The target is the transmembrane NikM subunit of a nickel transport complex from Cytophagales, or possibly one domain of it.

Target sequence: MKKTIASLLFLFLPLLTQAHSYWLELKGSGKVGELMTVQCYFGELENGLREKADKLAGIKAFTASVLLPDGSTQPLTLAPVENCYQAPFTPGMAGTYQVLLVNDTRAVQDWTSHKMGIVRPREYLRAVCQVGGGSLSAKPVYYLDVTPQTRLAAGQPATLLVTKDGAAYANAPLKLTTPDGKQTKQTTDANGRLTLTPTGAGQYVVDVDFMDKIPGQYQGKAYQAVRNKTALTMVVN

Starting design, an 83-residue minibinder: MRNLSPAELAFTLNLMMNPLYNSKGEAAERIFRAILDFLDRAEEAARRAEGVSERDRADQKWLFEKVRGQLARYEEKRRRERR

This is the structural model for those sequences.
């Protein structure tokens, strides 16, 4: 009885913690006219593992852009350095800046050795930074997405919305990683929302993983499910 | 122009692309042409360079192709908007 319960929880836990993931970091002062650096990492954020050099080539498959406060977009081209892919940008106006990376063109993968079956992976990354001031403005755009609904400030409650297929994702399991590297598991409420209070400045990362078990074909290959992964990086000043 | 590493290329190209998207009219045209000229010169410098690793050559090629693709899409969008 206890062995069966532990085995079930153990199987569920490895699925949530086994895969390497991608996440964004956004460096800079957050002031208009001052250069910022977008960085994309690959590894295991909860274990402090950041892959280097040869293991980062998958980052090339992401299409990268910055969504500006006025709603316009600009492309970014992230390029390799030793421990990440990175690109600069300089904010020209005050408001909410969002770095958007998407890879929805990855080939079907046989992940049966990881107990996930034959899947089509889709990955979505967002980093949000408030530059100069002004209202927070972030809206869902990905199939699986996490967007802040309130300003991001240390000591102040922040509300996040998780959406899936254009609707609030209620009771969604997620992982929150704080700037000190500690990770907690949390769940959205009935309206797809999560409230958290950042204790200090830094970058907070929220990860959501959704296996959509609807089979299909992509690029001539059959798959049993679509694995959607999203990560939101919140820059708290 | 000396051979630029993938990181140097990406840094420079992103800096040049930013004002392209924030400009209109003849200013945007001049920036667009300057980016193309930079790409031509950087590609020639890369072709002439010796001792460059296979990884760096692949990364350079990938960057050149990616940015030229972005410029082609930018030009196509401008052409449609003029109509």
């Amino acid at each position: 009885m206890k062995k069966t319960i532990a085995s079930l929880l153990f199987l569920f836990l490895p699925l949530l913690t086994q895969a390497h993931s991608y996440w964004l970091e956004l460096k800079g002062s957050g002031k208009v006219g001052e250069l910022m650096t977008v960085q994309c990492y690959f590894g295991e954020l909860e274990n402090g593992l950041r892959e280097k050099a040869d293991k980062l080539a998958g980052i090339k498959a992401f299409t990268a852009s910055v969504l500006l406060p006025d709603g316009s977009t600009q492309p970014l081209t992230l390029a390799p350095v030793e421990n990440c892919y990175q690109a600069p940008f300089t904010p020209g106006m005050a408001g909410t800046y969002q770095v958007l990376l998407v890879n929805d063109t990855r080939a079907v993968q046989d992940w049966t050795s990881h107990k996930m079956g034959i899947v089509r992976p889709r990955e979505y990354l967002r980093a949000v930074c408030q530059v100069g001031g002004g209202s927070l403005s972030a809206k869902p755009v990905y199939y699986l997405d996490v967007t802040p609904q309130t300003r991001l400030a240390a000591g102040q409650p922040a509300t996040l919305l998780v959406t899936k297929d254009g609707a609030a994702y209620a009771n969604a399991p997620l992982k929150l990683t704080t700037p000190d590297g500690k990770q907690t598991k949390q769940t959205t409420d009935a309206n797809g929302r999560l409230t958290l209070t950042p204790t200090g400045a830094g970058q907070y990362v929220v990860d959501v993983d959704f296996m959509d078990k609807i089979p299909g074909q992509y690029q001539g290959k059959a798959y049993q499910a679509v694995r959607n992964k999203t990560a939101l990086t919140m820059v708290v000043n | 122009m000396r051979n630029l590493s993938p990181a140097e290329l990406a840094f420079t190209l992103n800096l040049m692309m930013n004002p392209l998207y924030n400009s209109k009219g003849e200013a945007a045209e001049r920036i667009f042409r300057a980016i193309l000229d930079f790409l031509d010169r950087a590609e020639e410098a890369a072709r002439r360079a010796e001792g460059v690793s296979e990884r760096d050559r692949a990364d350079q090629k990938w960057l050149f192709e990616k940015v030229r693709g972005q410029l082609a899409r930018y030009e196509e969008k401008r052409r449609r908007e003029r109509r």

The site centres on target residues Q74 to P80, which run from a strand into a loop, together with Y85 and P88 in another strand and the helical residues D54 and K60. From binder helix 1, F11 and N14 lie against target P88, N14 hydrogen bonds to the backbone of target T77, and Y21 covers target Q74 and P75. From binder helix 3, R55 and D59 form salt bridges with target D54 and K60, respectively, and W62 rests on target K60, L78 and Y85. Binder K66 and Q70 both reach target T77.

All structures and all gains or losses in binding described here are computed, and none has been checked by experiment. Each round is compared with the template, the best design up to that point.

## Round 1: D59M and Q70D

Together, D59M and Q70D in binder helix 3 come out ahead in the prediction. M59 gives up the aspartate's salt bridge but lies against target K60, P80 and Y85, whose aliphatic stem and rings plausibly suit a flexible, nonpolar side chain. D70 stays on target P75 without the glutamine's hydrogen bond to T77.

Elsewhere, binder N18 gains contacts with target Q74 and T90, and binder Y21 reaches target T73. Binder A10 and L63 ease away from target A79, and binder W62 leaves target Y85. Neither mutation can be credited alone, and both enter the template.

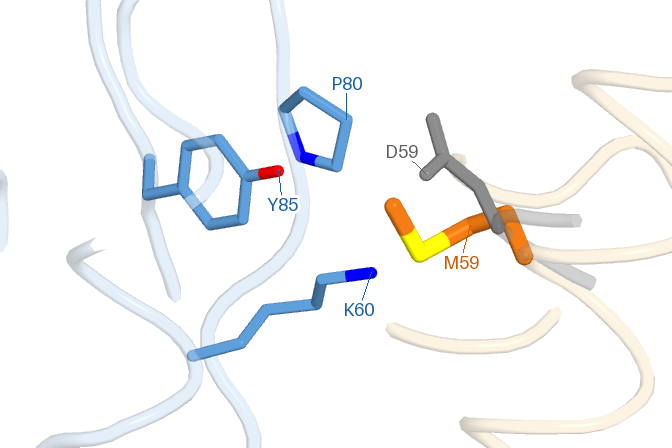
D59M is shown with the old side chain in gray, the new one in orange and target K60, P80 and Y85 in blue. In every panel, a dashed line is a polar contact in that particular model; the text counts only contacts that most of the models share.

## Round 2: Y21D

Y21D comes out far behind in the prediction. In the template, this helix 1 tyrosine spreads across target T73, Q74 and P75, whereas the variant cannot be placed reliably on the target. A short, charged side chain probably cannot replace the broad surface that the ring offers this strand. The template keeps Y21.

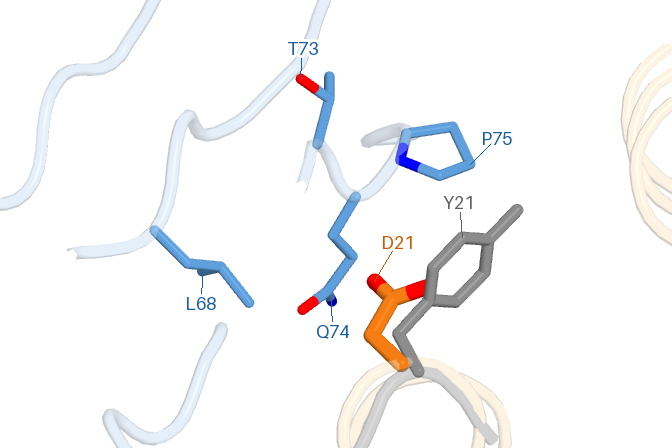
Y21D is laid onto the template's pose beside target L68, T73, Q74 and P75.

## Round 3: Y21I

With Y21I, the design also falls far behind and is set aside. No dependable binding arrangement emerges to compare with the tyrosine's hold on target T73 to P75. Isoleucine is nonpolar but branched and shorter, which suggests that hydrophobicity alone is not enough here.

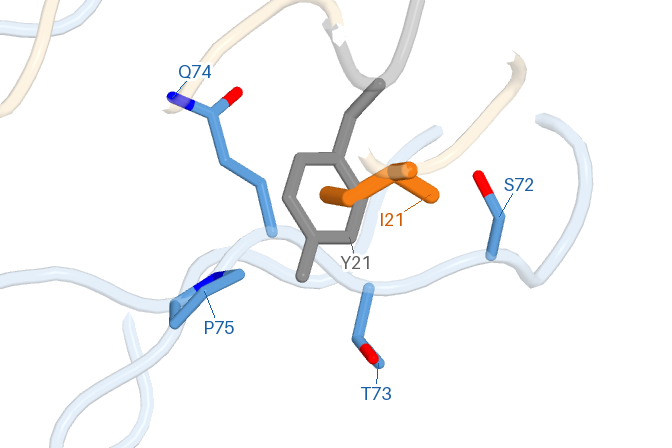
Y21I is shown with target S72, T73, Q74 and P75.

## Round 4: N14Q

The prediction puts N14Q far behind the template. Binder N14, in helix 1, hydrogen bonds to the backbone of target T77 while fitting against T77 and P88. Glutamine keeps the amide but adds a methylene, and the variant's position on the target becomes uncertain. A backbone partner has little freedom to adjust, so the bond may depend on asparagine's exact reach. N14 stays.

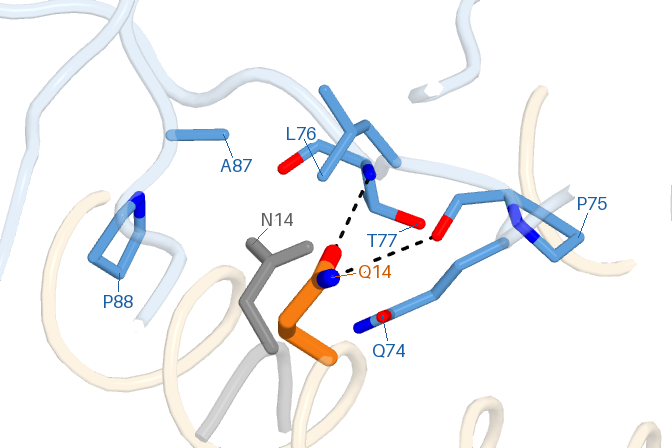
N14Q appears among target Q74 to T77, A87 and P88.

## Round 5: K66F

K66F lands far behind in the prediction and is not kept. In the template, this helix 3 lysine lies along target T77 and hydrogen bonds to both T77 and the backbone of target L76. A phenylalanine side chain can make neither bond, which may be why the variant has no well-defined placement.

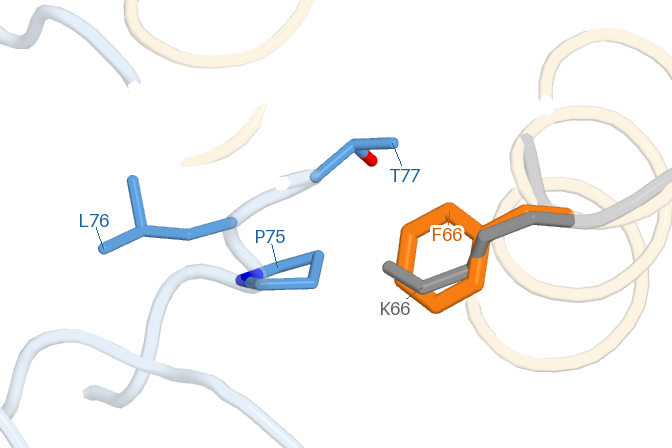
K66F is overlaid on the template's pose next to target P75, L76 and T77.

## Round 6: K66I

K66I likewise comes out far behind. The binder adopts a different pose, in which I66 touches target K60 in place of the lysine's partners, L76 and T77. The shift suggests that the lysine's polar tip helps set where helix 3 sits, a role that a nonpolar side chain does not fill. The template is unchanged.

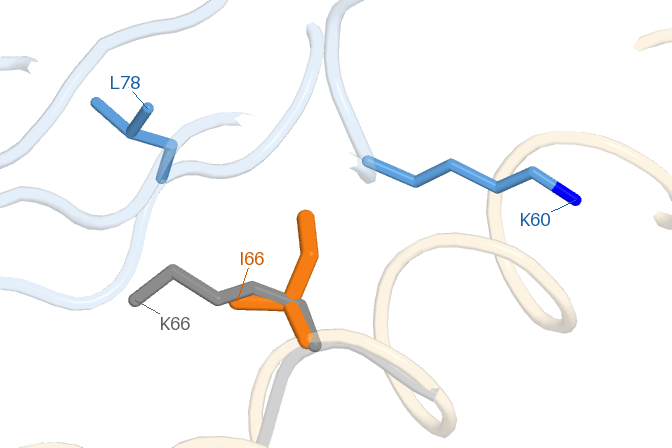
K66I is shown near target K60 and L78, with the old binder laid onto the new pose.

## Round 7: Y21Q

Y21Q leaves the design far behind in the prediction, so the tyrosine remains. Its contacts with target T73, Q74 and P75 give way to a complex too uncertain to interpret. With charged, aliphatic and neutral polar replacements all faring poorly, the likeliest reading is that this strand favors a large, flat ring, a common partner for proline.

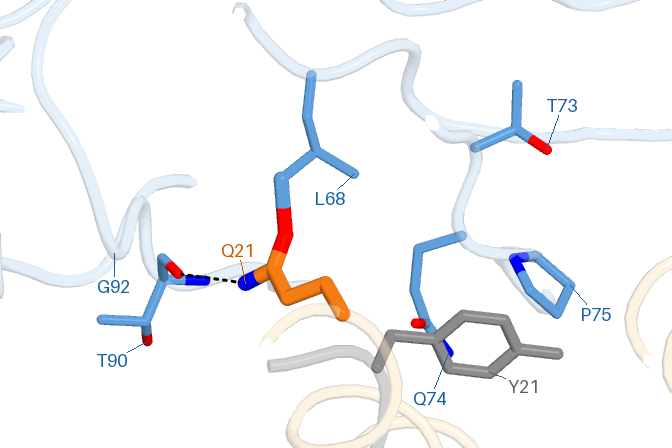
Y21Q is drawn with target L68, T73 to P75, T90 and G92.

## Round 8: A10V and L15R

The helix 1 pair A10V and L15R comes out far behind, and both are dropped. In the template, binder A10 only grazes target T77 and A79, while binder L15 sits on target P88. The variant has no reliable placement. Valine could crowd the target loop or weaken the helix, and arginine could bring charge into a nonpolar contact, but the two effects cannot be separated.

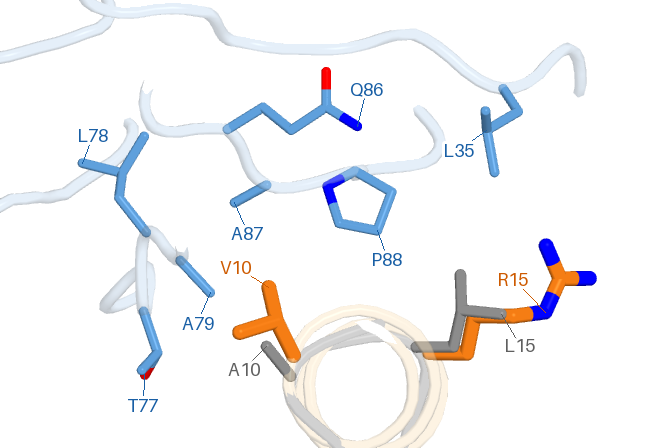
A10V and L15R are laid onto the template's pose with target L35, T77 to A79 and Q86 to P88.

## Round 9: L63I

L63I moves the design ahead in the prediction. The leucine, in binder helix 3, makes only glancing contact with target T77 and A79, whereas isoleucine settles against T77. The two side chains are the same size, so the gain probably comes from shape, with branching nearer the backbone placing bulk where the threonine can meet it. I63 joins the template.

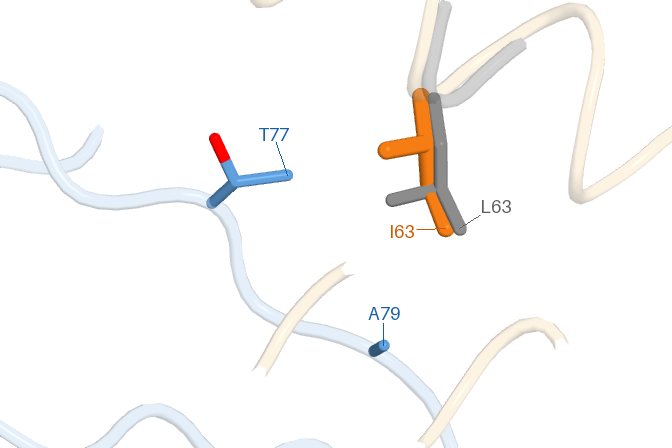
L63I is shown beside target T77 and A79.

## Round 10: D70G

With D70G, the design drops far behind the new template. Binder D70 rests against target P75, and with glycine there the complex is no longer predicted with confidence. Glycine removes the contacting side chain and also tends to destabilize helices, and either effect could contribute. D70 is retained.

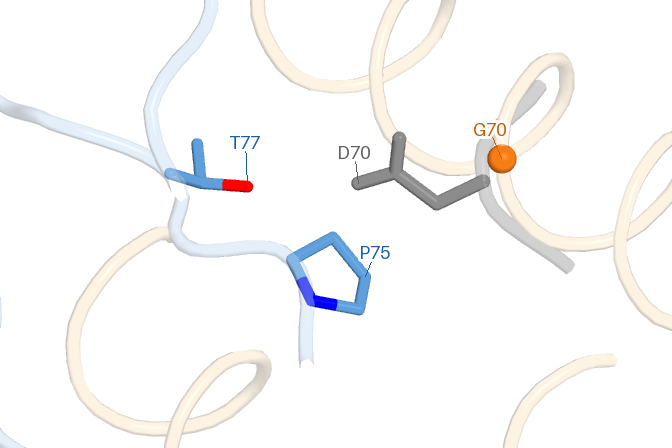
D70G is shown with target P75 and T77.

## Round 11: R55E and D70N

Combined, R55E and D70N come out behind in the prediction. In helix 3, R55 by now only brushes target D54, and E55 finds no lasting partner. N70 keeps the aspartate's contact with target P75. However, binder K66 loses its hydrogen bonds to target L76 and T77, and binder V67 loses contact with T77.

The charge on D70 may help orient K66, one helical turn away, or E55 may be repelled by target D54. The round does not distinguish these explanations, and neither mutation is carried forward.

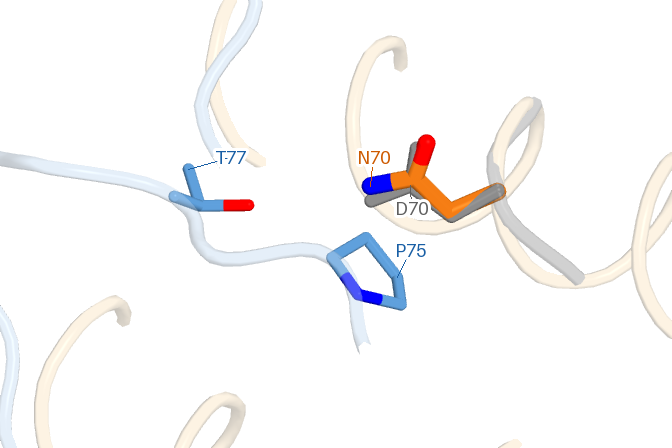
D70N is drawn beside target P75 and T77.

## Round 12: K66N

The prediction places K66N far behind, and the lysine stays. The variant yields no trustworthy arrangement on the target. Asparagine can donate hydrogen bonds, but it is shorter and uncharged, so polarity alone appears insufficient to replace the lysine's bonds to target L76 and T77.

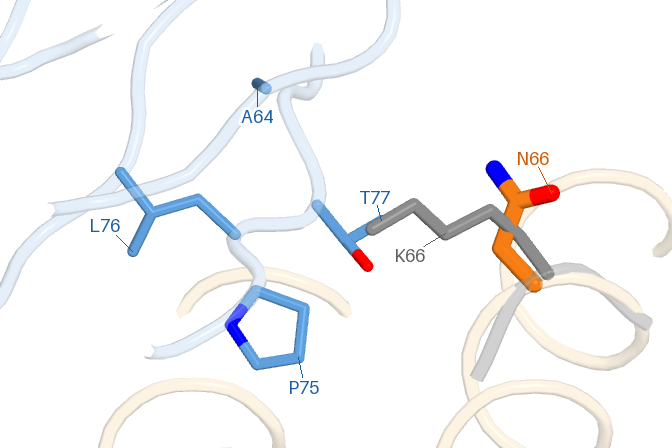
K66N appears with target A64, P75, L76 and T77.

## Round 13: N18S

N18S comes out ahead in the prediction. Serine preserves this helix 1 position's hydrogen bonds to target Q74 and the T90 backbone, while its close packing shifts from Q74 to T90. Nearby, binder M17 gains contact with target Q74, and binder N22 bonds to the target T90 backbone and touches G92, although binder V67 leaves target T77. The smaller side chain may let the helix sit closer and bring its neighbors within reach. S18 enters the template.

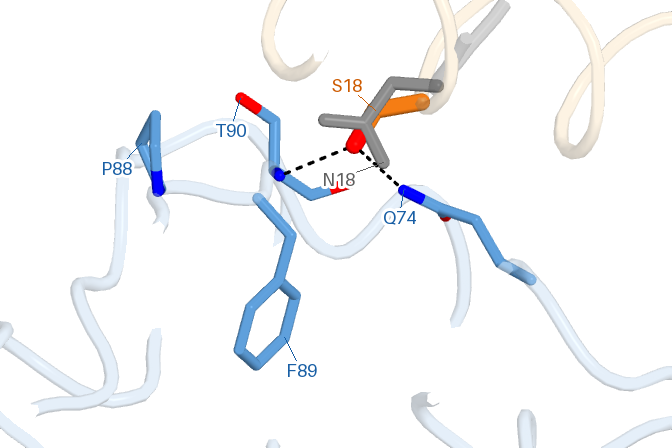
N18S is shown with target Q74, P88, F89 and T90.

## Round 14: D70Y

D70Y falls far behind in the prediction and is discarded. Tyrosine maintains the contact with target P75 and adds a hydrogen bond to the backbone of target L76. On the other interface helix, however, binder M17 loses target Q74 and P75, and binder S18 loses its bond to target T90. The bulky ring seems to make its local gain at the expense of how helix 1 is seated.

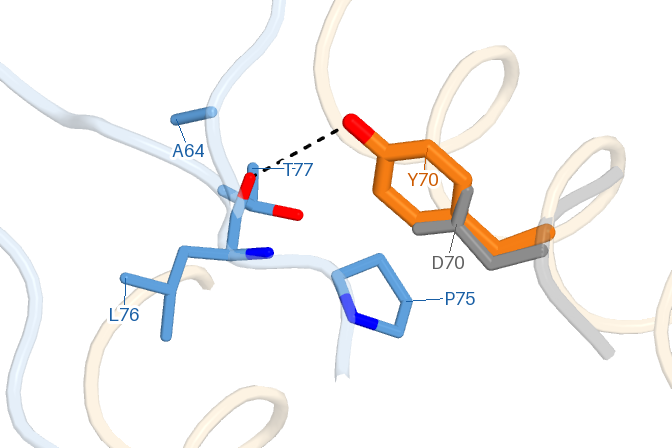
D70Y is drawn among target A64, P75, L76 and T77.

## Round 15: K66R

K66R comes out behind, leaving the template as it is. Arginine keeps the positive charge but bonds to the backbone of target K60 and F62 instead of to target L76 and T77. Binder N14 and W62 also stop resting against target T77. The longer side chain apparently prefers other partners and loosens the fit around that threonine.

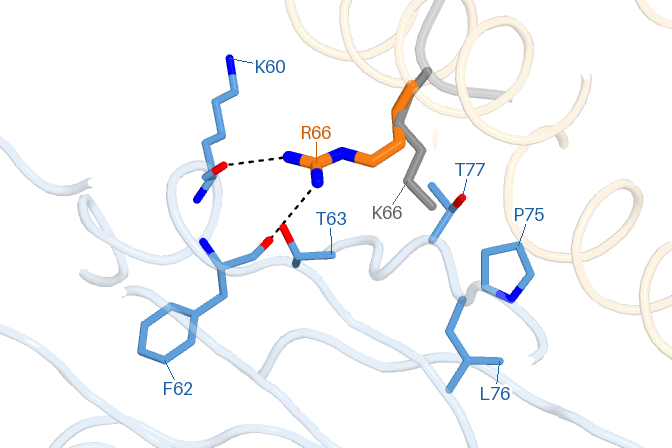
K66R is shown with target K60, F62, T63 and P75 to T77.

## The resulting design

The best design is the one from round 13. It carries N18S, D59M, L63I and Q70D, comes out far ahead of the start in the prediction, and has a confidently modelled interface.

Final sequence: MRNLSPAELAFTLNLMMSPLYNSKGEAAERIFRAILDFLDRAEEAARRAEGVSERDRAMQKWIFEKVRGDLARYEEKRRRERR

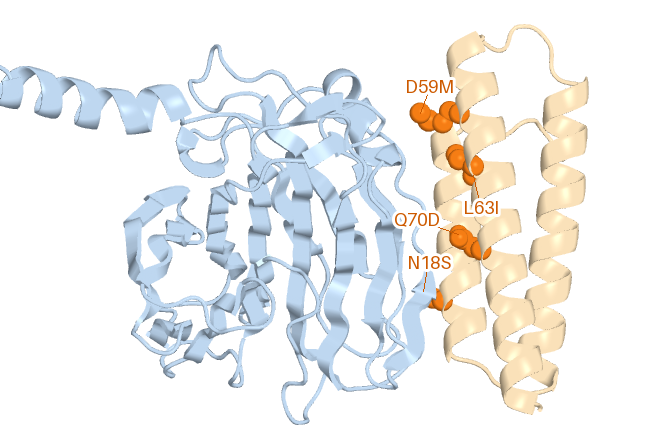
The whole final complex is shown with the target in pale blue, the binder in pale orange and the side chains that differ from the start as orange spheres.

## What the target wants

The predictions favor a binder that holds target T73 to T77 with two helices. Helix 1 does best with tyrosine at 21 across target T73 to P75, asparagine at 14 to reach the target T77 backbone, and a small hydrogen-bonding serine at 18 between target Q74 and T90. Nonpolar binder F11 and L15 cover target P88.

On helix 3, the predictions favor lysine at 66 for target L76 and T77, and isoleucine at 63 against T77. Methionine at 59 by target P80 and aspartate at 70 by target P75 improve on the start as a pair.

The changes to avoid are removing the ring at binder position 21, lengthening 14, replacing the lysine at 66 even with arginine, and putting glycine or a bulky ring at 70. The pairs A10V with L15R and R55E with D70N are also disfavored. Across this site, predicted binding appears to depend on side-chain length and shape as well as chemical class.